The binder covered a surface of the Mth938-like domain-containing protein made up of a stretch of strand and loop near the N-terminus, a neighbouring sheet and one face of a helix, with charged side chains around the rim. It was a 63-residue minibinder with a leading loop and two helices. All structures and binding outcomes here were computational predictions, and none was measured.

Target sequence: MNTGIEIREAHFPGRAPIDAYGNGGFRFAEMSHRGSLLCLPSGVHGWEPAQPPLLTVNDLELILEQASDIEILLVGTGMDLRRIPEDVKAILREHRITSDPMSTGAAVRTYNVLLAEDRAVAAALIAVE

Starting binder: QDSEPWYDANGRSIEEETREEIDILAERAAYYASEGPDEEDIRFFLRLVAAFIRFLARRARRQ

Backbone model:
Amino acid sequence: MNTGIEIREAHFPGRAPIDAYGNGGFRFAEMSHRGSLLCLPSGVHGWEPAQPPLLTVNDLELILEQASDIEILLVGTGMDLRRIPEDVKAILREHRITSDPMSTGAAVRTYNVLLAEDRAVAAALIAVE
Amino acid sequence: QDSEPWYDANGRSIEEETREEIDILAERAAYYASEGPDEEDIRFFLRLVAAFIRFLARRARRQ
């Protein structure tokens, strides 16, 4: 019997607003995902950050491949705002991506608002309880 | 578990949305004050304010 309820990672082609968060996950596009999310023009991807609020080299590669479609990267750093490492910010800036850290809740609201205006926004969201 | 409480980003009153957006802007302002914002930070902040205002204005028209 399939567990049927296991929600480890979701991939949705394209962009979608985030409908809910908490309990270590997010809901979007009528799906639920346990774990952190990387919301990109290519789609919504599961994300496993090494340490909050770090972005790994692999995460940066996927983001940078789409840099022409990203004006701002919101980084939801968990319950509290935490700084983005300066070397990560510098690399993103070299590709014309402004990055800003926020608490995850602030990032979700901001992402949804900017997405509704069809802005070139992406988000890296660390899950919260 | 699918029965655990979730923070629902939808279904909020315009008053609740306004307060949440004000709280977000205050968080941004405090962060920038502590970090010393550059020109791109200021531009993003102003764009965010404008986006929040437009969003609230659209919500108010439906009331």
């Amino acid at each position: 019997m399939n567990t049927g309820i296991e929600i480890r990672e979701a991939h949705f082609p394209g962009r979608a607003p985030i409908d809910a968060y908490g309990n270590g996950g997010f809901r979007f596009a009528e799906m639920s995902h346990r774990g952190s999310l990387l919301c990109l023009p290519s789609g919504v991807h599961g994300w496993e950050p090494a340490q909050p609020p770090l972005l790994t080299v692999n995460d940066l590669e996927l983001i940078l491949e789409q840099a022409s479609d990203i004006e701002i990267l919101l980084v939801g750093t968990g319950m509290d705002l935490r700084r983005i490492p300066e070397d990560v910010k510098a690399i993103l800036r070299e590709h014309r991506i402004t990055s800003d850290p926020m608490s995850t809740g602030a990032a979700v609201r901001t992402y949804n608002v900017l997405l509704a205006e069809d802005r070139a926004v992406a988000a890296a969201l660390i899950a919260v309880e | 578990q699918d029965s655990e409480p979730w923070y629902d980003a939808n279904g909020r009153s315009i008053e609740e949305e306004t307060r949440e957006e004000i709280d977000i802007l205050a968080e941004r302002a405090a962060y920038y004050a502590s970090e010393g914002p550059d020109e791109e930070d200021i531009r993003f902040f102003l764009r965010l304010v404008a986006a929040f205002i437009r969003f609230l204005a659209r919500r108010a028209r439906r009331q």

Each step applied swaps to the best binder so far, called the reference, and was compared with it. Swaps always name binder residues.

## Step 1: E20D+E35Y

Both glutamates, in the first helix, formed salt bridges: E20 with target R109 and E35 with target R83. The modelled interface deteriorated sharply, and the starting binder remained the reference. D20 kept its bridge, whereas Y35 only lay against target R83. Losing that charge pair may have been costly, though the shorter aspartate could also have contributed.

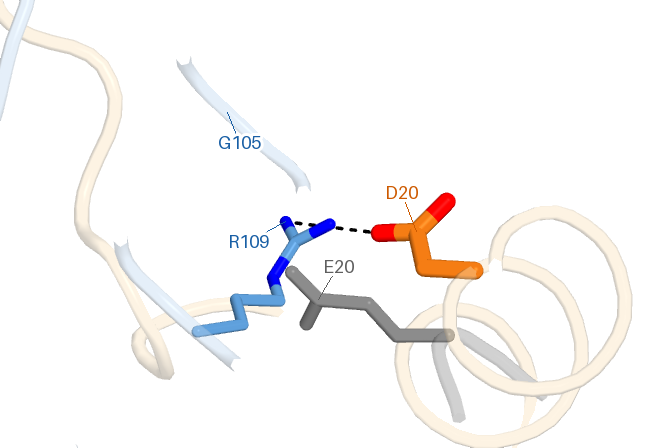
E20D beside target G105 and R109, with the old side chain in gray, the new one in orange and target residues in blue. Each close-up shows one of several predicted models, with close polar atoms joined by dashes; only those that persist from model to model count as bonds in the text.

## Step 2: R12F+E40I

R12, in the leading loop, sat near the like-charged target R109, and E40, in the second helix, grazed target R93 and T98. The predicted effect was negative, and the pair was dropped. F12 found no lasting partner and I40 only brushed target T98. Relieving the repulsion may not have paid for two poorly buried hydrophobic groups.

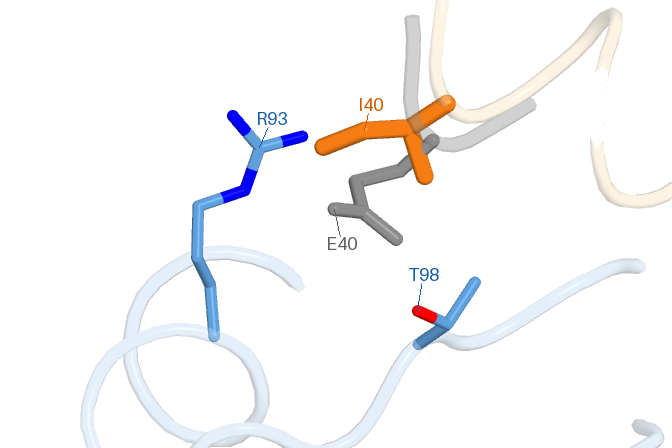
E40I with target R93 and T98.

## Step 3: E17R+E40H

E17, in the first helix, lightly touched target R109, while E40 skimmed target R93 and T98. The modelled interface deteriorated, so neither swap was kept. H40 rested on target T98 and hydrogen-bonded to target D100, but R17 made no regular contact. Removing two acids near target arginines possibly outweighed the new bond.

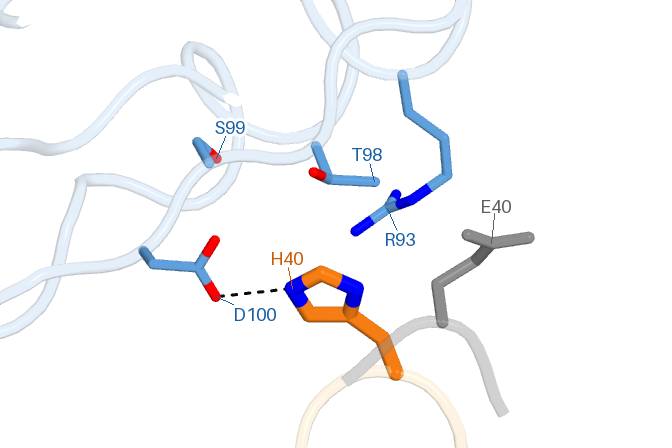
E40H among target R93, T98, S99 and D100.

## Step 4: N10H+I24S

The loop residue N10 hydrogen-bonded to target D19, and I24, in the first helix, sat against target A106 and R109. The predicted effect was strongly negative, and both swaps were discarded. The binder could no longer be placed reliably, so its contacts could not be read. Serine offers much less nonpolar surface than isoleucine, a plausible cause, but histidine may also have disturbed the loop.

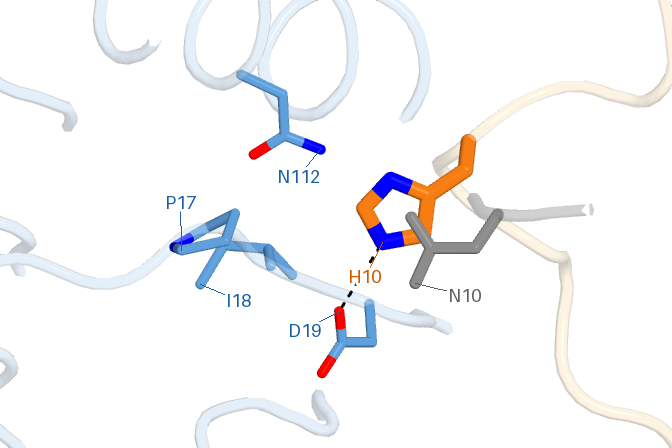
N10H near target P17, I18, D19 and N112.

## Step 5: D8K+L48H

D8, in the leading loop, made glancing contact with target D19 and A20, and L48, in the second helix, leaned on target T110. The modelled interface deteriorated badly, leaving the reference as it was. K8 gained a backbone hydrogen bond to target R109 and H48 still met target T110, but binder N10 lost its bond to target D19. A polar ring may have suited this spot less well than leucine.

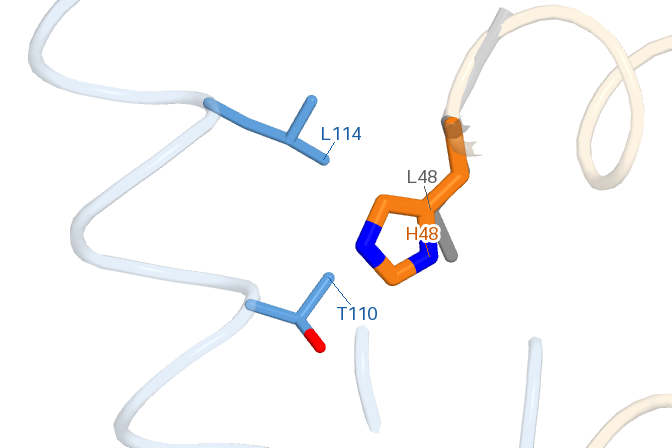
L48H with target T110 and L114.

## Step 6: E21A+D38S

Binder E21, in the first helix, lay against target R109, while D38, between the helices, had no consistent partner. The predicted effect was neutral, and the swaps were not adopted. Neither A21 nor S38 engaged the target, suggesting that the original side chains had added little.

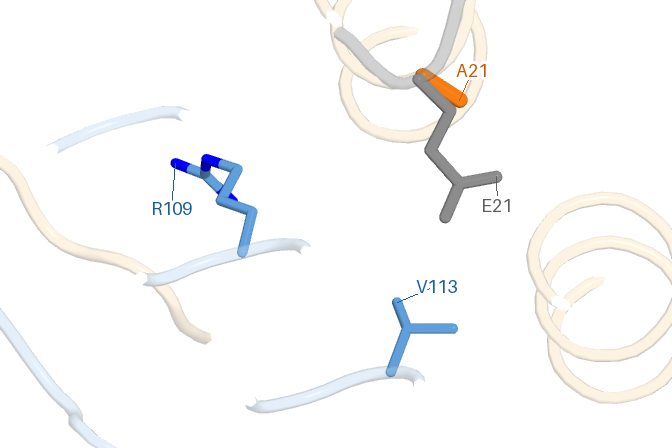
E21A near target R109 and V113.

## Step 7: Y7L+F44R

The loop residue Y7 lay against target Y21 and shared a backbone hydrogen bond with it. F44, in the second helix, covered target I72, D100 and L114. This pair had a negative predicted effect and was set aside. L7 preserved both of the tyrosine's interactions, whereas R44 shifted to target T98 and hydrogen-bonded there. Leaving the largely hydrophobic patch was the likelier cost.

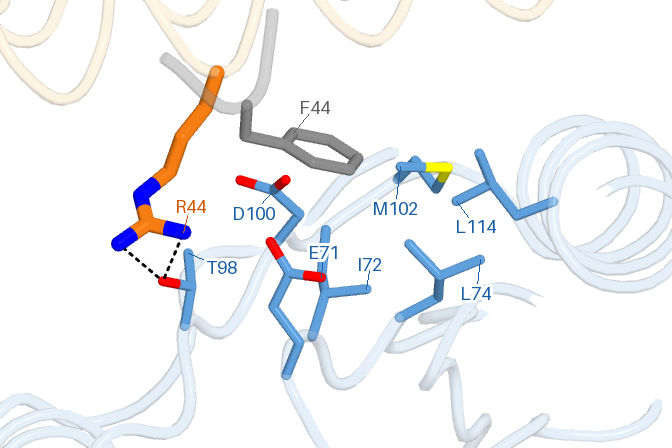
F44R among target I72, L74, T98, D100, M102 and L114.

## Step 8: E35W+F55T

E35 paired with target R83, and F55, in the second helix, rested on target V113. The modelled interface deteriorated, and the reference stood. W35 and T55 only grazed those partners, and binder E27 lost its hold on target L81 and S103. As in step 1, an aromatic replaced a salt bridge, though the reduced hydrophobic cover at position 55 may have mattered too.

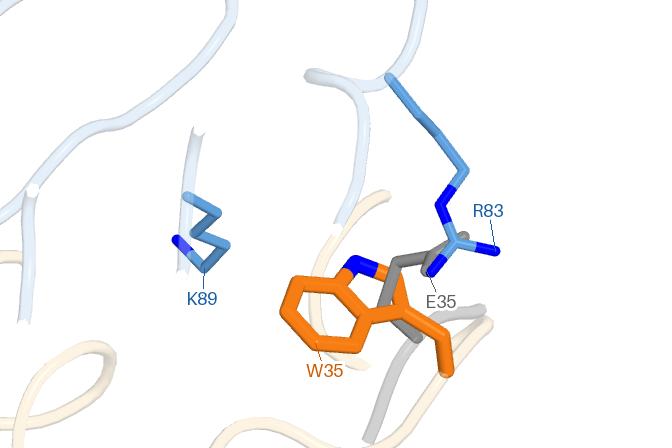
E35W with target R83 and K89.

## Step 9: E21M+Y31Q

In the first helix, binder E21 touched target R109, and Y31 spanned target L81 and P101. The modelled interface held about level, and neither swap was retained. M21 merely brushed target V113, and Q31 kept only the L81 contact. The ring at position 31 seemed dispensable, unless a new salt bridge from binder E40 to target R93 masked its loss.

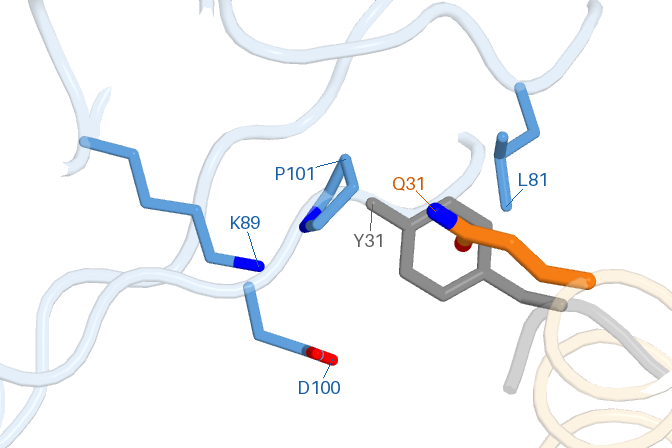
Y31Q among target L81, K89, D100 and P101.

## Step 10: P5G+D8R

In the leading loop, P5 skimmed target N23, and D8 skimmed target D19 and A20. The modelled interface improved, and this design became the reference. G5 made a backbone hydrogen bond to target N23, while R8 stayed in light contact with the aspartate's former neighbours. Glycine may have let the loop settle, and arginine removed a negative charge near target D19, but their contributions could not be separated.

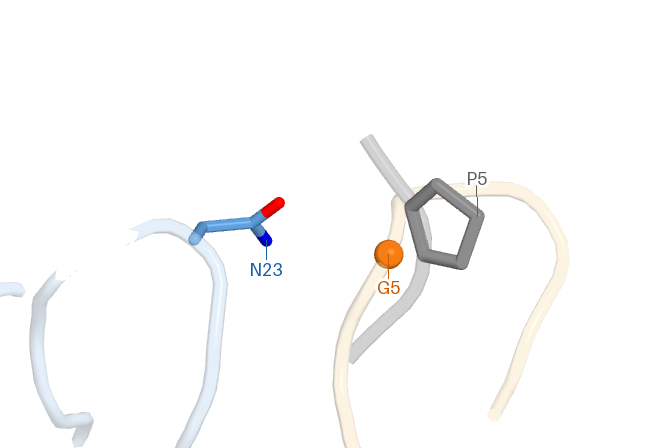
P5G beside target N23.

## Step 11: E21Q+R28Q

Binder E21 now formed a salt bridge with target R109. R28, also in the first helix, bridged to target D100, hydrogen-bonded to the backbone of target P101 and lay against target M102. The predicted effect was positive, and both swaps joined the reference. Q28 kept all three partners, with a hydrogen bond replacing the bridge, and Q21 only grazed target V113. The contacts did not explain a gain that came with two fewer salt bridges, although neutral amides may be cheaper to shield from water.

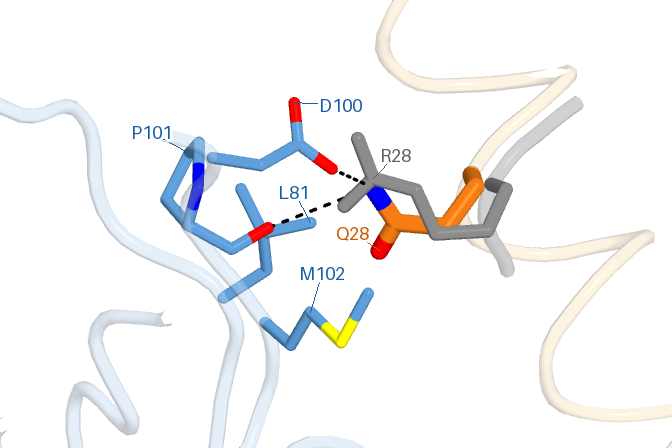
R28Q with target L81, D100, P101 and M102.

## Step 12: G5P+Q28R

These swaps restored two starting residues. G5 lightly touched target Y21, G22 and N23, and Q28 engaged target D100, P101 and M102. The modelled interface deteriorated, so the reference kept G5 and Q28. P5 brushed only target N23, while R28 regained its salt bridge to target D100. At least one of the two earlier swaps therefore appeared useful, though which one remained open.

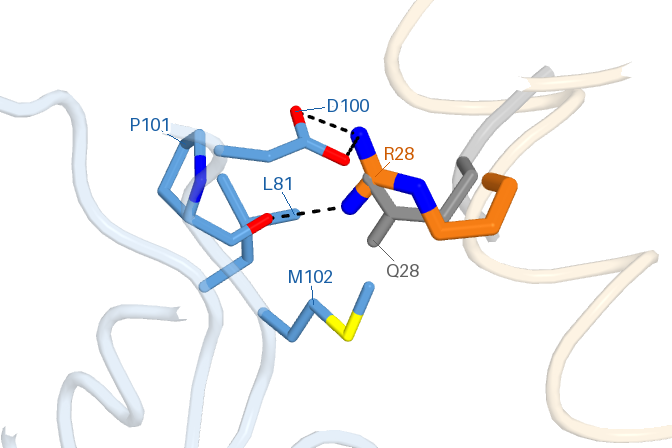
Q28R with target L81, D100, P101 and M102.

## Step 13: Y31F+F44M

Y31 covered target L81 and P101, and F44 covered target I72 and D100. There was no clear predicted effect, and the reference was unchanged. Both replacements kept those contacts, with F31 adding target R83 and M44 adding target T98. Position 44 apparently accepted a flexible hydrophobic chain in place of a ring.

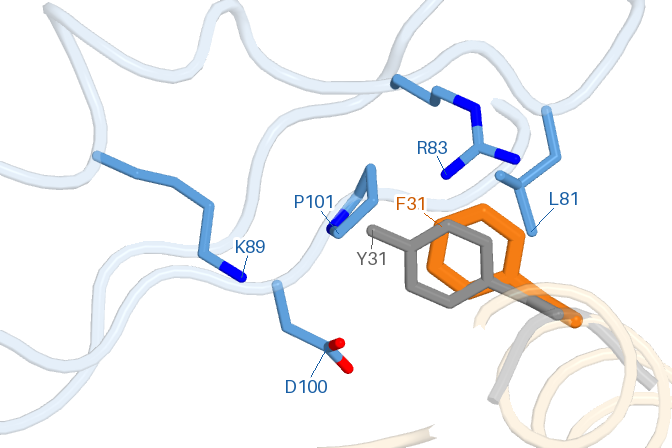
Y31F among target L81, R83, K89, D100 and P101.

## Step 14: Y7N+A29I

Y7 held target Y21 through close contact and a backbone hydrogen bond, while A29, in the first helix, had no regular target partner. The modelled interface improved, and both swaps were carried forward. N7 kept the tyrosine's interactions and added a hydrogen bond to the backbone of target Y21, and binder N10 bonded to target D19. Firmer anchoring of the loop was a plausible reason, though I29, still away from the target, might have helped within the binder's fold.

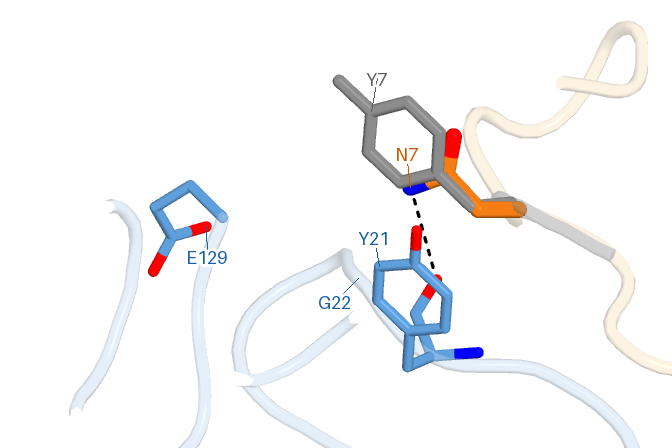
Y7N with target Y21, G22 and E129.

## Step 15: A51I+R58Y

In the second helix, A51 grazed target V113, L114 and E117, and R58 formed a salt bridge with target E117. The predicted effect was negligible, so the pair was left out. I51 fitted against target L114, E117 and R119, while Y58 lost touch with the target. The added packing and the lost bridge may have cancelled out.

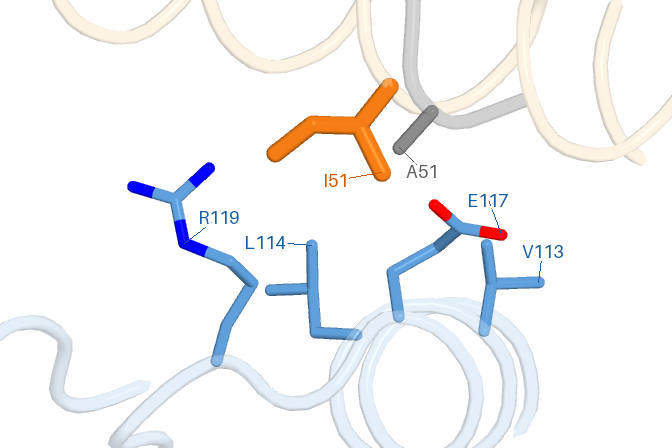
A51I among target V113, L114, E117 and R119.

## Step 16: E20A+Q28K

Binder E20 bridged to target R109, and Q28 hydrogen-bonded to target D100 while touching target M102. The modelled interface stayed much the same, as did the reference. A20 still met target R109, whose salt bridge passed to binder E17. K28 paired with target D100 and bonded to the backbone of target P101. A nearby acid could apparently stand in for E20, and a positive charge at position 28 was tolerated in this combination.

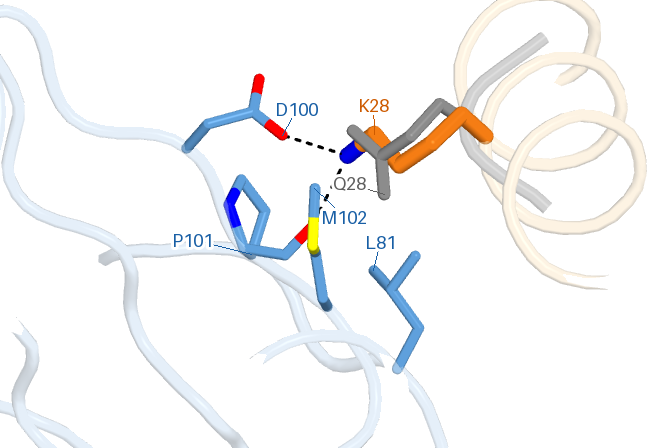
Q28K with target L81, D100, P101 and M102.

## Step 17: Q21N+I24K

Q21 lightly touched target V113, and I24 sat against target A106 and R109. The predicted effect was heavily negative, and the swaps were rejected. N21 had no lasting contact, and K24 touched only target A106. Since position 21 had tolerated several side chains, the likelier cause was a charged lysine replacing hydrophobic packing next to the positive target R109.

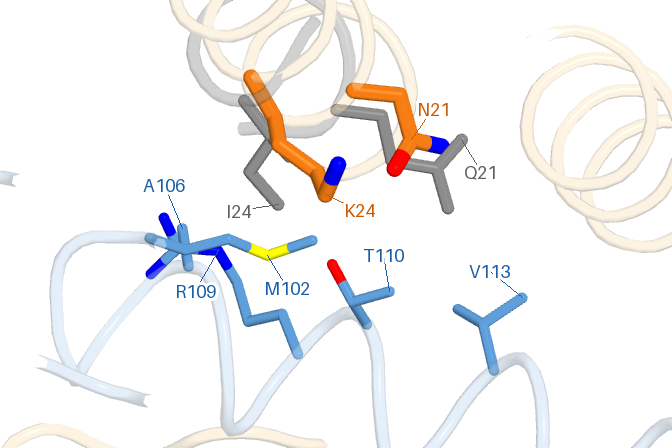
I24K and Q21N among target M102, A106, R109, T110 and V113.

## What the predictions favored

The best design came from step 14 and carried P5G+Y7N+D8R+E21Q+R28Q+A29I. Its modelled interface was confidently predicted and greatly improved over the start.

Final binder: QDSEGWNRANGRSIEEETREQIDILAEQIAYYASEGPDEEDIRFFLRLVAAFIRFLARRARRQ

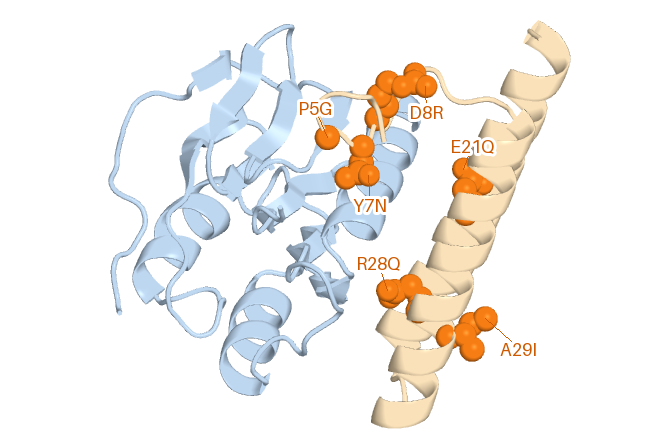
The whole final complex, with the target in pale blue, the binder in pale orange and side chains that differ from the start as orange spheres.

The predictions favored a leading loop held along target D19 to N23 by hydrogen bonds, including those from binder N7, A9 and N10. Binder W6 lay across target A20 to G22 and nearby residues, but was never varied. G5 and R8 suited this loop as a pair.

In the helices, they favored hydrophobic side chains: binder I24 against target A106 and R109, phenylalanine or methionine at position 44 over target I72, and L48, F52 and F55 along target T110 and V113. Around these, they favored an acid at binder position 35 for target R83, an acid within reach of target R109, and a hydrogen-bonding side chain such as Q28 for target D100. Binder positions 21 and 31 were more forgiving.

Swaps always came in pairs, so any single attribution remained an inference. The predictions argued most consistently against polar or charged replacements at binder positions 24, 44 and 48 and aromatics at position 35, and an extra salt bridge was no guarantee of better predicted binding.